Antibody variants against ribosome-binding factor A

A phenylalanine on a helix is the most distinctive residue of this site on bacterial ribosome-binding factor A. Around it lie leucines, an alanine and charged side chains from helices, a strand and loops. The binder is an antibody Fv, made of heavy-chain and light-chain variable domains.

Target sequence: MNLHQQKSLSLIRELAARFFRDQTSTKSLVTVTNCLPSRDGKKVTILITVLPEKFEAEALFFARRHRTELREFIKTHSRLQILPFFEVELDLIEKGWNLADKVKDNGKKLKKK

Starting antibody: VH: QVQLQESGPGLVKPSETLSLTCTVSGFSASSHAVHWVRQAPGKGLEWLGVIWSQGYTDYNTPFTSRLTISVDTSKNQFSLKLSSVTAADTAVYYCARNYGGYLDHWGQGTLVTVSS VL: EIVLTQSPDFQSVTPKEKVTITCRASQSVRSSLHWYQQKPDQSPKLLIKHVNRLESGIPSRFSGSGSGTDFTLTINSLEAEDAATYYCQQLYDGLMTFGQGTKLEIK

Backbone model:
Amino acid sequence: MNLHQQKSLSLIRELAARFFRDQTSTKSLVTVTNCLPSRDGKKVTILITVLPEKFEAEALFFARRHRTELREFIKTHSRLQILPFFEVELDLIEKGWNLADKVKDNGKKLKKK
Amino acid sequence: QVQLQESGPGLVKPSETLSLTCTVSGFSASSHAVHWVRQAPGKGLEWLGVIWSQGYTDYNTPFTSRLTISVDTSKNQFSLKLSSVTAADTAVYYCARNYGGYLDHWGQGTLVTVSS
Amino acid sequence: EIVLTQSPDFQSVTPKEKVTITCRASQSVRSSLHWYQQKPDQSPKLLIKHVNRLESGIPSRFSGSGSGTDFTLTINSLEAEDAATYYCQQLYDGLMTFGQGTKLEIK
């Protein structure tokens, strides 16, 4: 990935983090952990984590439902002339690492993935 | 202990509205999303919809014009209303608690028969 | 709509045998694939979440594998109590779907 792409991705990551912070409910914390471009550069996948885990699904679906608003937000808050299509996904690498380190409480309780 | 219990009339006439309540305990109705799922006799599971903890609803496409899912957090109760029912709506109706996109606790189900 | 297709629809099996049930999604659901067991006249019960994570209280003879579009539920040494119908379920895109079910009977 060249330096120009790295600068664009860093800007997209920052603006996506701002967008989700402005939309965050008091019930959950959504964190942008990475932005991954597709091979052809037409798509950027924004990776998120959600705490607590019980809100993961609804936070993810809220984020996906608002992809058009996110794209418009990035368009109006940047100098990027050509924007990729955005997808939003859970960051499974962060979840997999956390699962290896977590001890389940009593099996029924919990946020587990 | 997490529990969900469906209740409502077991018999509904065609063209009328099916109305069910899901009473929950062991968690607050405001803290988790709840899904409704039905199962016609001898058939598989059919998802009807969900009410998210933020209050939004999503409905399965065939039901968008007939289905209303709601919550009363003060009573710890969820409600389902399905209008204009036919014999095809005869099924066992379940409510189930959402966790990480899977349903970790289910009610015991209630049979609703649509018949004249 | 993401269609989940299970195979087989029905299987008659001998205790202590290994049983494999497959679930194929019409498009990628990544790891958002879960398995349920339903015994006659009972509510479904969660077995496996996120492809391969056993729910608390589920015997270790149950396991899951797969990713994307192809998923497998395995029962390594079948017990008589495992006679049930098994469903896969996804909630990747906000519209939940279930597979059509796989019924296991014990010989």

Every verdict on binding here comes from scoring the interface of a predicted structure, so neither structures nor outcomes are measured. Each round is compared with the parent sequence, the best design up to that point. Residues are numbered sequentially along each chain, not by an antibody scheme.

Round 1. What does heavy-chain G101F do in CDR-H3? Prediction: The calculation strongly disfavors it. The glycine only grazes target A57, and with phenylalanine the antibody cannot be placed reliably. The ring may be hard to accommodate in this parent sequence, but there are no dependable new contacts to show why.

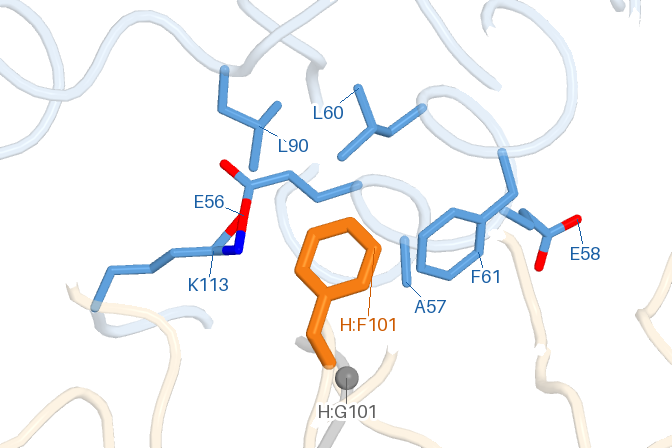
Heavy-chain G101F, overlaid on the parent pose near target E56, A57 and L60, with the old side chain gray, the new one orange and target residues blue. Each close-up shows one of several predicted models, with close polar atoms joined by dashes; the text counts only contacts that most of the models share.

Round 2. How does light-chain R30G fare in CDR-L1? Prediction: Computed binding is weaker. The arginine lies against E89 on a target strand and forms a salt bridge with it. Glycine offers neither the charge nor the reach, which probably explains the loss, although the variant's pose is uncertain.

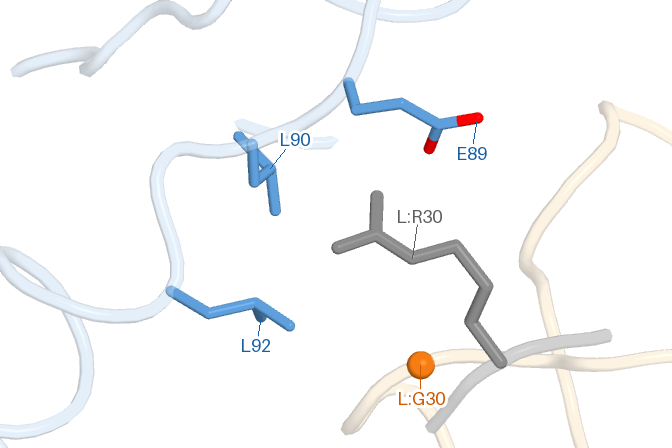
Light-chain R30G beside target E89, L90 and L92.

Round 3. What if heavy-chain S53G in CDR-H2 is combined with light-chain R30Y? Prediction: The pair is expected to be very harmful, and the starting antibody remains the parent sequence. The serine hydrogen-bonds to target E58 and the arginine pairs with target E89, while the variant has no dependable pose. Removing both the hydroxyl and the positive charge plausibly leaves these acids poorly matched, but the blame cannot be divided.

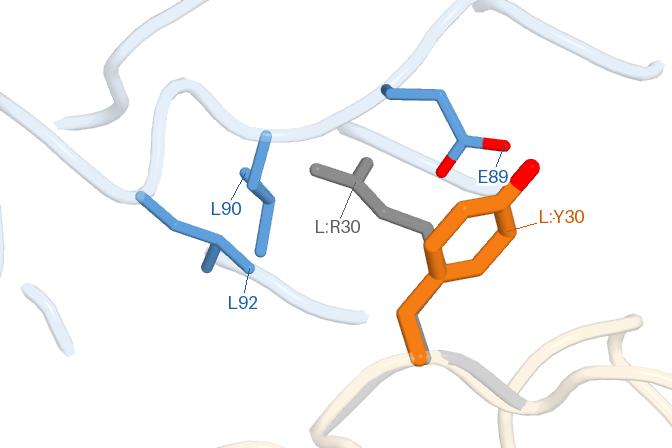
Light-chain R30Y, overlaid on the parent pose near target E89, L90 and L92.

Round 4. What comes of light-chain S31V in CDR-L1 together with light-chain G94V in CDR-L3? Prediction: Modelled binding is much stronger, and this variant becomes the parent sequence. Where the serine only skims target L92, light-chain V31 rests against target L92 and W97. Light-chain V94 likewise turns a glancing contact with target F61 into real packing. The pose shifts, and heavy-chain Q54 gains a backbone hydrogen bond to target E58. Covering hydrophobic surface with compact nonpolar side chains is the likely benefit, though neither valine is tested alone.

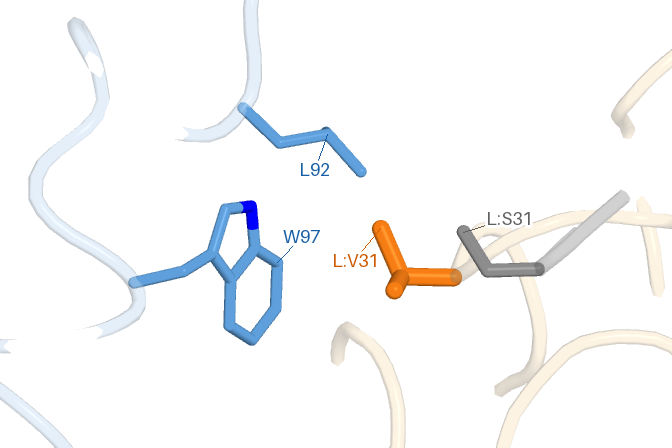
Light-chain S31V with target L92 and W97.

Round 5. Does anything change with heavy-chain Q54N in CDR-H2 and light-chain N52S in CDR-L2? Prediction: Computed binding is about the same, so neither mutation is kept. Heavy-chain N54 retains the backbone hydrogen bond to target E58 and adds a side-chain one. Meanwhile, light-chain S52 gives up the asparagine's contact with target W97. A gain and a loss may cancel, or both may matter little.

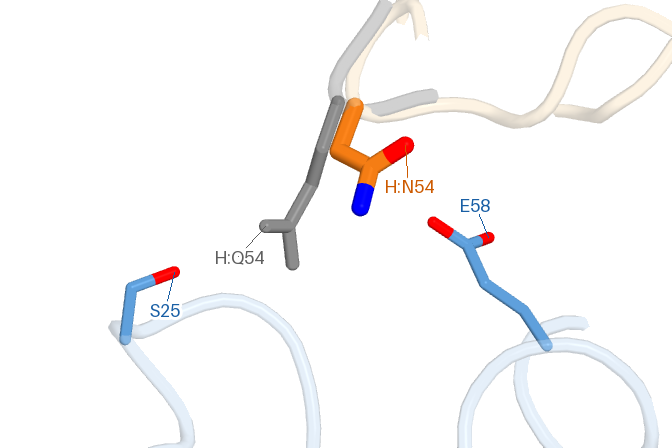
Heavy-chain Q54N near target S25 and E58.

Round 6. What is the effect of heavy-chain W52H in CDR-H2? Prediction: It is heavily disfavored by the calculation. Tryptophan spans A57, E58 and F61 on the target helix, whereas histidine reaches only E58. Elsewhere, heavy-chain S53 meets target F55 and light-chain D93 forms a salt bridge with target R64, while light-chain R53 leaves target W97 and the like-charged K95. These adjustments apparently cannot replace a broad ring lying across the helix.

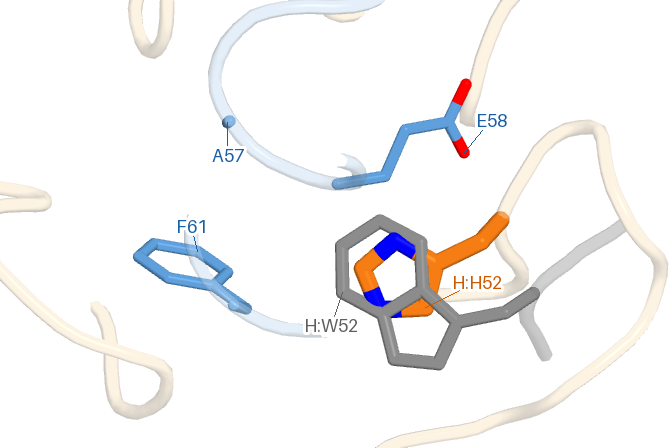
Heavy-chain W52H with target A57, E58 and F61.

Round 7. How do heavy-chain G100H in CDR-H3 and light-chain E55Q in CDR-L2 perform together? Prediction: Expected binding is far weaker. The glycine sits at the edge of contact with target E53 and E56, and the light-chain glutamate has no consistent target partner. The variant yields no trustworthy pose. Crowding by histidine is a reasonable suspicion, but the pair does not isolate it.

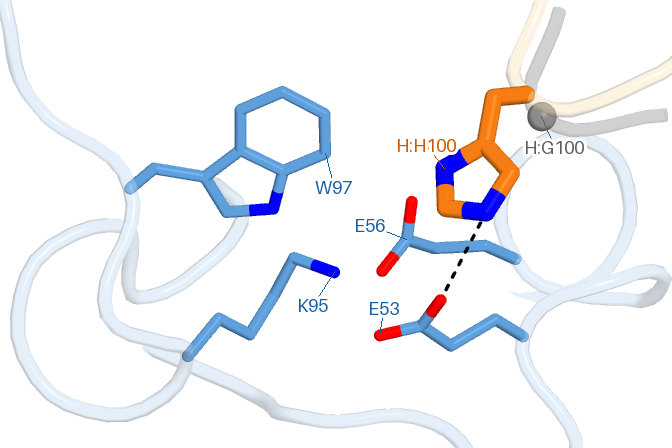
Heavy-chain G100H among target E53, E56, K95 and W97.

Round 8. What happens when CDR-L3 takes both light-chain L91F and V94K? Prediction: The calculation rates the combination as very harmful. In the parent sequence, the leucine and valine both press against target F61, but the variant cannot be positioned with confidence. A bulkier ring and a charged lysine may each disturb that nonpolar fit.

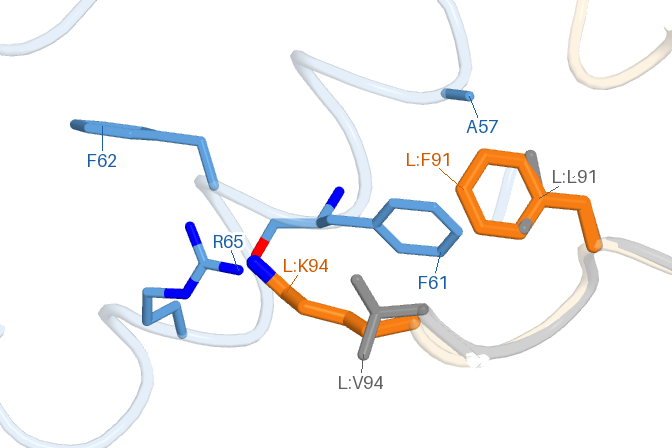
Light-chain V94K and L91F, overlaid on the parent pose near target A57, F61, F62 and R65.

Round 9. What about heavy-chain G100I on its own? Prediction: Modelled binding is much weaker. Glycine's faint contacts with target E53 and E56 give way to an uncertain pose. A branched hydrophobic side chain may suit these acids poorly, or it may restrict a loop shape that glycine allows.

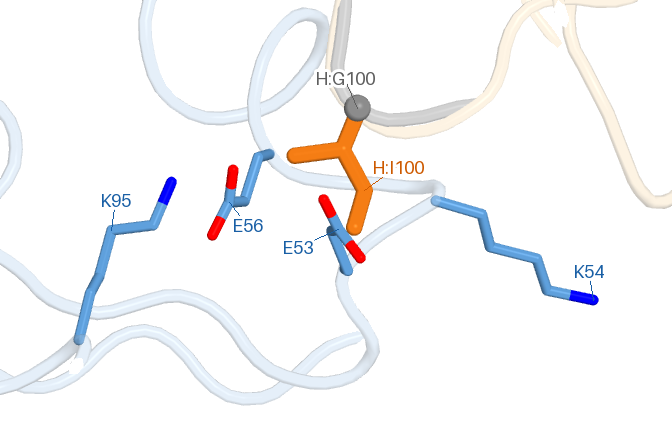
Heavy-chain G100I, overlaid on the parent pose near target E53, K54 and E56.

Round 10. Where do heavy-chain W52V and heavy-chain Y99N, in CDR-H2 and CDR-H3, lead? Prediction: They are strongly disfavored by the calculation. The tryptophan covers target A57, E58 and F61, and the tyrosine lies along target loop residues E53 and K54. No reliable complex emerges with the smaller replacements. Lost aromatic surface is a likely cause, consistent with round 6, although the tyrosine's own share is unknown.

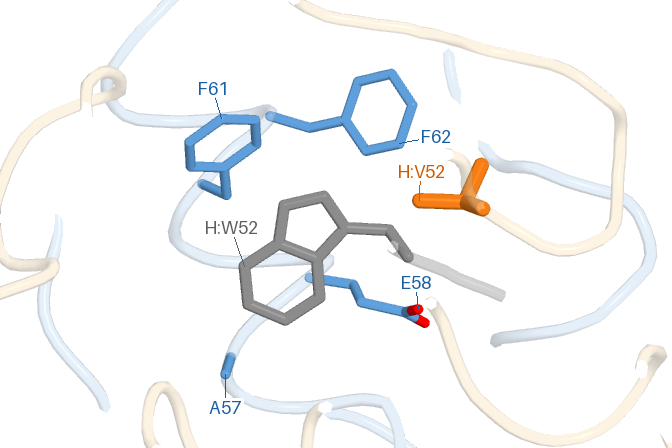
Heavy-chain W52V beside target A57, E58, F61 and F62.

Round 11. How does heavy-chain Q54S compare with the parent sequence? Prediction: Computed binding is stronger, and the mutation is carried forward with the valines of round 4. Serine keeps the backbone hydrogen bond to target E58 and adds one through its side chain. A short hydroxyl donor seems well suited to this carboxylate. Asparagine makes similar bonds in round 5, where the accompanying mutation may mask a benefit.

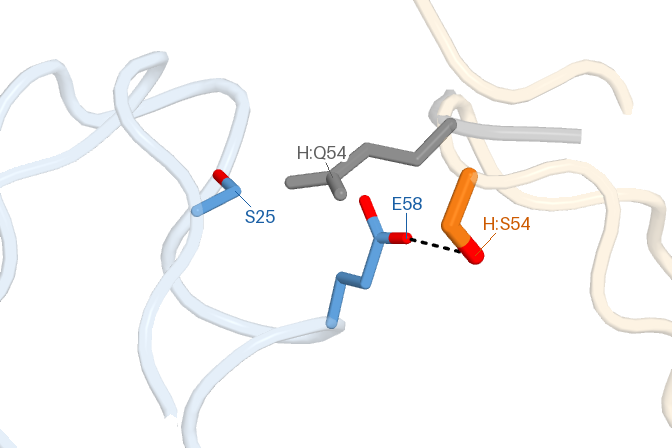
Heavy-chain Q54S near target S25 and E58.

Round 12. What does heavy-chain N98Y bring to CDR-H3? Prediction: It is expected to be very harmful. The asparagine just brushes target K54, while tyrosine settles against target A57. That added contact does not explain the result, and one possibility is that the large ring strains the loop.

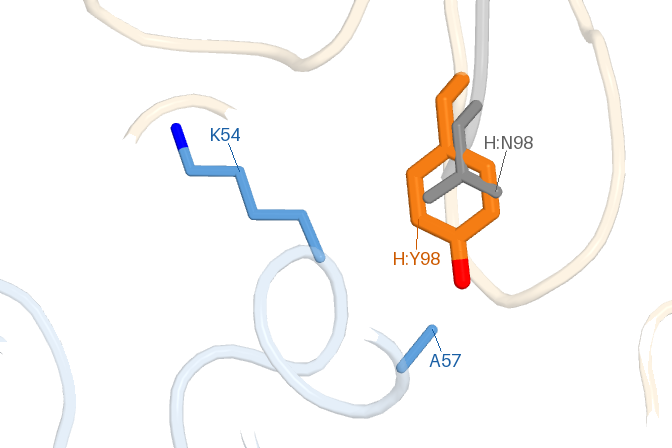
Heavy-chain N98Y with target K54 and A57.

Round 13. What follows from heavy-chain Y102W in CDR-H3 plus light-chain Y92I in CDR-L3? Prediction: Modelled binding becomes far weaker. Light-chain Y92 makes a backbone hydrogen bond to target R64, and it both leans on and hydrogen-bonds to target E89. Heavy-chain Y102 scarcely reaches target E53. Neither replacement holds a steady contact, and in the shifted pose packing is also lost between heavy-chain Y99 and target E53, and between light-chain R30 and target E89. Losing the light-chain tyrosine's ring and hydroxyl looks costly, though the tryptophan may contribute.

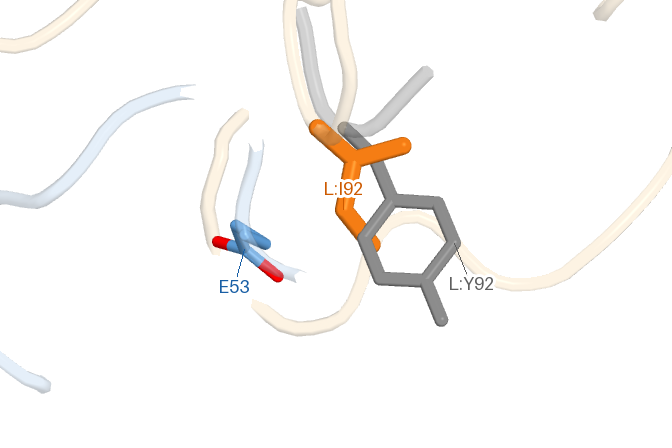
Light-chain Y92I, with the parent antibody overlaid on the new pose and target E53 drawn.

Round 14. How does heavy-chain G100I behave now that the parent sequence carries heavy-chain S54? Prediction: The calculation again disfavors it by a wide margin. Isoleucine packs against target E53 and E56, where glycine only grazes E53, and light-chain D93 gains a salt bridge to target R64. However, heavy-chain S31 loses its backbone hydrogen bond to target K54, and heavy-chain Y99 comes off target E53. Bulk here appears to displace more useful neighboring contacts.

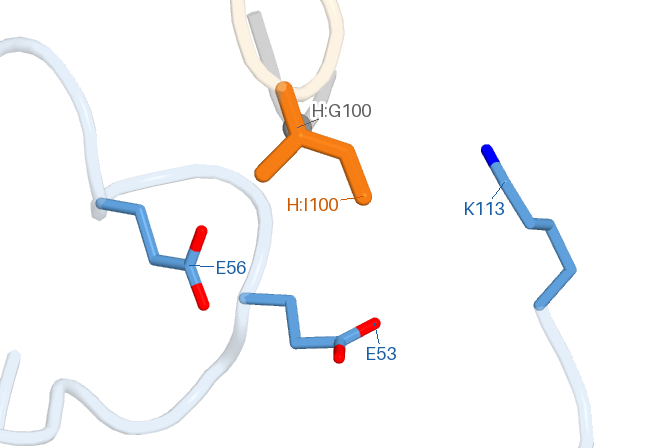
Heavy-chain G100I beside target E53, E56 and K113.

Round 15. What is the result of light-chain R30F? Prediction: Weaker binding is expected. Arginine lies against target E89 and L92 and forms a salt bridge with E89, while phenylalanine finds no lasting contact. The pose moves, and heavy-chain S31 loses its backbone bond to target K54. Taken with the glycine and tyrosine variants, this suggests that the position needs a long, positively charged side chain more than it needs bulk.

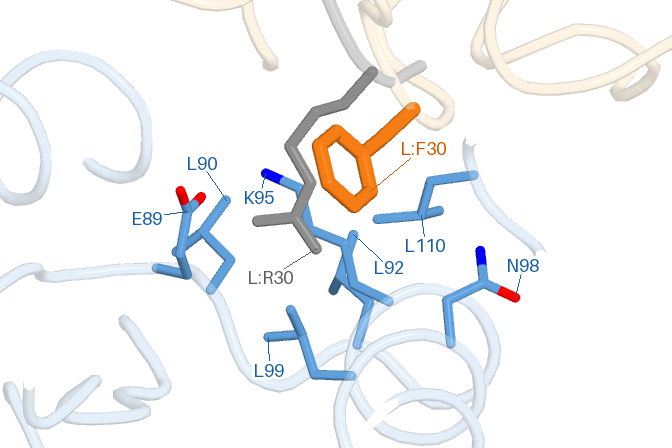
Light-chain R30F near target E89, L90 and L92.

Round 16. How do heavy-chain S53N and G100A work out as a pair? Prediction: They are computed to be harmless but no better, and the parent sequence stays. The asparagine trades serine's side-chain hydrogen bond to target E58 for a backbone one and rests on target F55. Alanine makes fuller contact with target E53 than glycine does. A methyl group thus seems tolerable where isoleucine is not, at least alongside this asparagine.

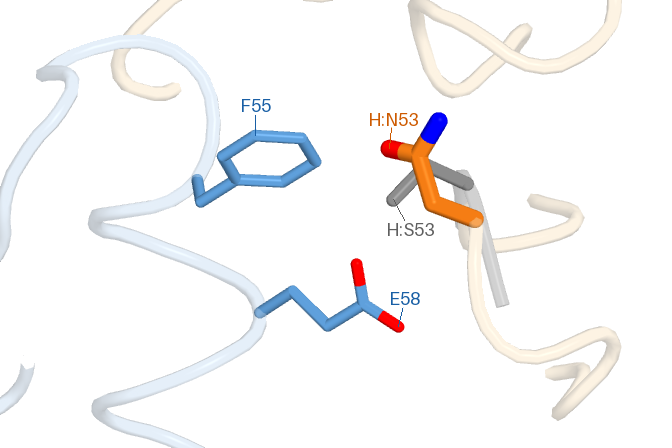
Heavy-chain S53N with target F55 and E58.

Round 17. What does heavy-chain G101F do in the current parent sequence? Prediction: It is favored by the calculation and is kept. In place of glycine's slight touch on target A57, the ring packs against target E56, A57, L60 and L90, a largely nonpolar patch spanning helix and strand. Heavy-chain G100 gains a backbone-to-backbone hydrogen bond with target K54, and light-chain R53 gains a salt bridge with target E53. The same mutation is strongly disfavored in round 1, so its predicted value depends on the mutations adopted since. Perhaps the pose shift of round 4 lines the ring up with this patch.

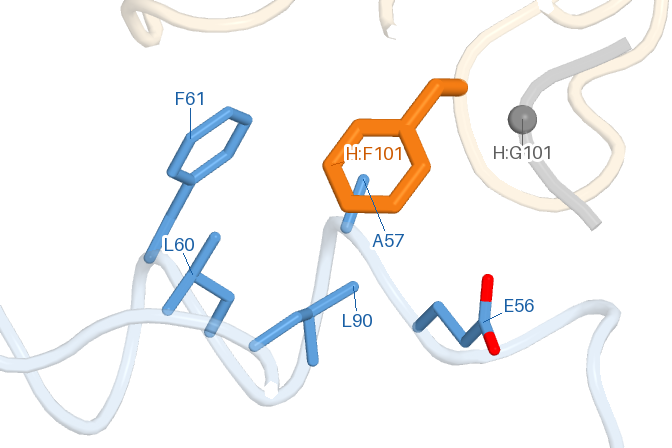
Heavy-chain G101F among target E56, A57, L60, F61 and L90.

The best design overall is that of round 17, with predicted binding far stronger than that of the starting antibody. It carries heavy-chain Q54S and G101F and light-chain S31V and G94V.

Final antibody: VH: QVQLQESGPGLVKPSETLSLTCTVSGFSASSHAVHWVRQAPGKGLEWLGVIWSSGYTDYNTPFTSRLTISVDTSKNQFSLKLSSVTAADTAVYYCARNYGFYLDHWGQGTLVTVSS VL: EIVLTQSPDFQSVTPKEKVTITCRASQSVRVSLHWYQQKPDQSPKLLIKHVNRLESGIPSRFSGSGSGTDFTLTINSLEAEDAATYYCQQLYDVLMTFGQGTKLEIK

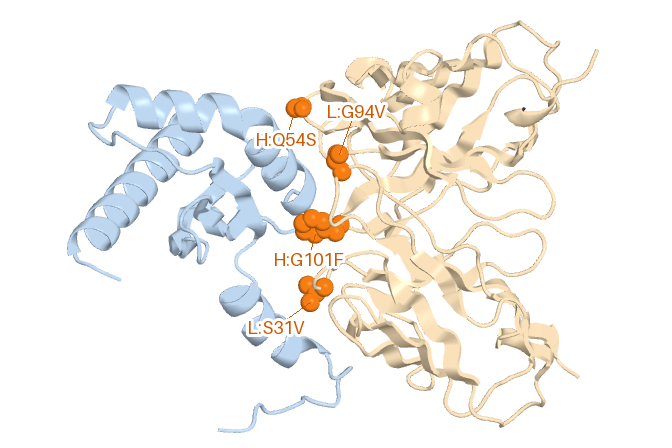
The whole final complex, with the target pale blue, the antibody pale orange and side chains that differ from the start as orange spheres.

What does this target want from a binder? The predictions favor nonpolar cover for its hydrophobic residues. Target F61 is best served by a broad tryptophan at heavy-chain 52 and aliphatic side chains at light-chain 91 and 94, while valine at light-chain 31 covers target L92. Phenylalanine at heavy-chain 101 reaches target L60 and L90, but is favored only with the other retained mutations in place.

Around that core, the predictions favor polar partners for the target's acids: short hydrogen-bonding residues at heavy-chain 53 and 54 for target E58, and light-chain R30 and Y92 for target E89. Along the target loop at E53 and K54, they favor keeping heavy-chain Y99 next to a very small residue at heavy-chain 100.

The changes to avoid are shrinking heavy-chain W52, removing the charge of light-chain R30, and placing large side chains at heavy-chain 98 or 100. Adding bulk and charge together beside target F61 is also disfavored. A new contact does not by itself mean stronger predicted binding, and a mutation disfavored in one parent sequence can be favored in another.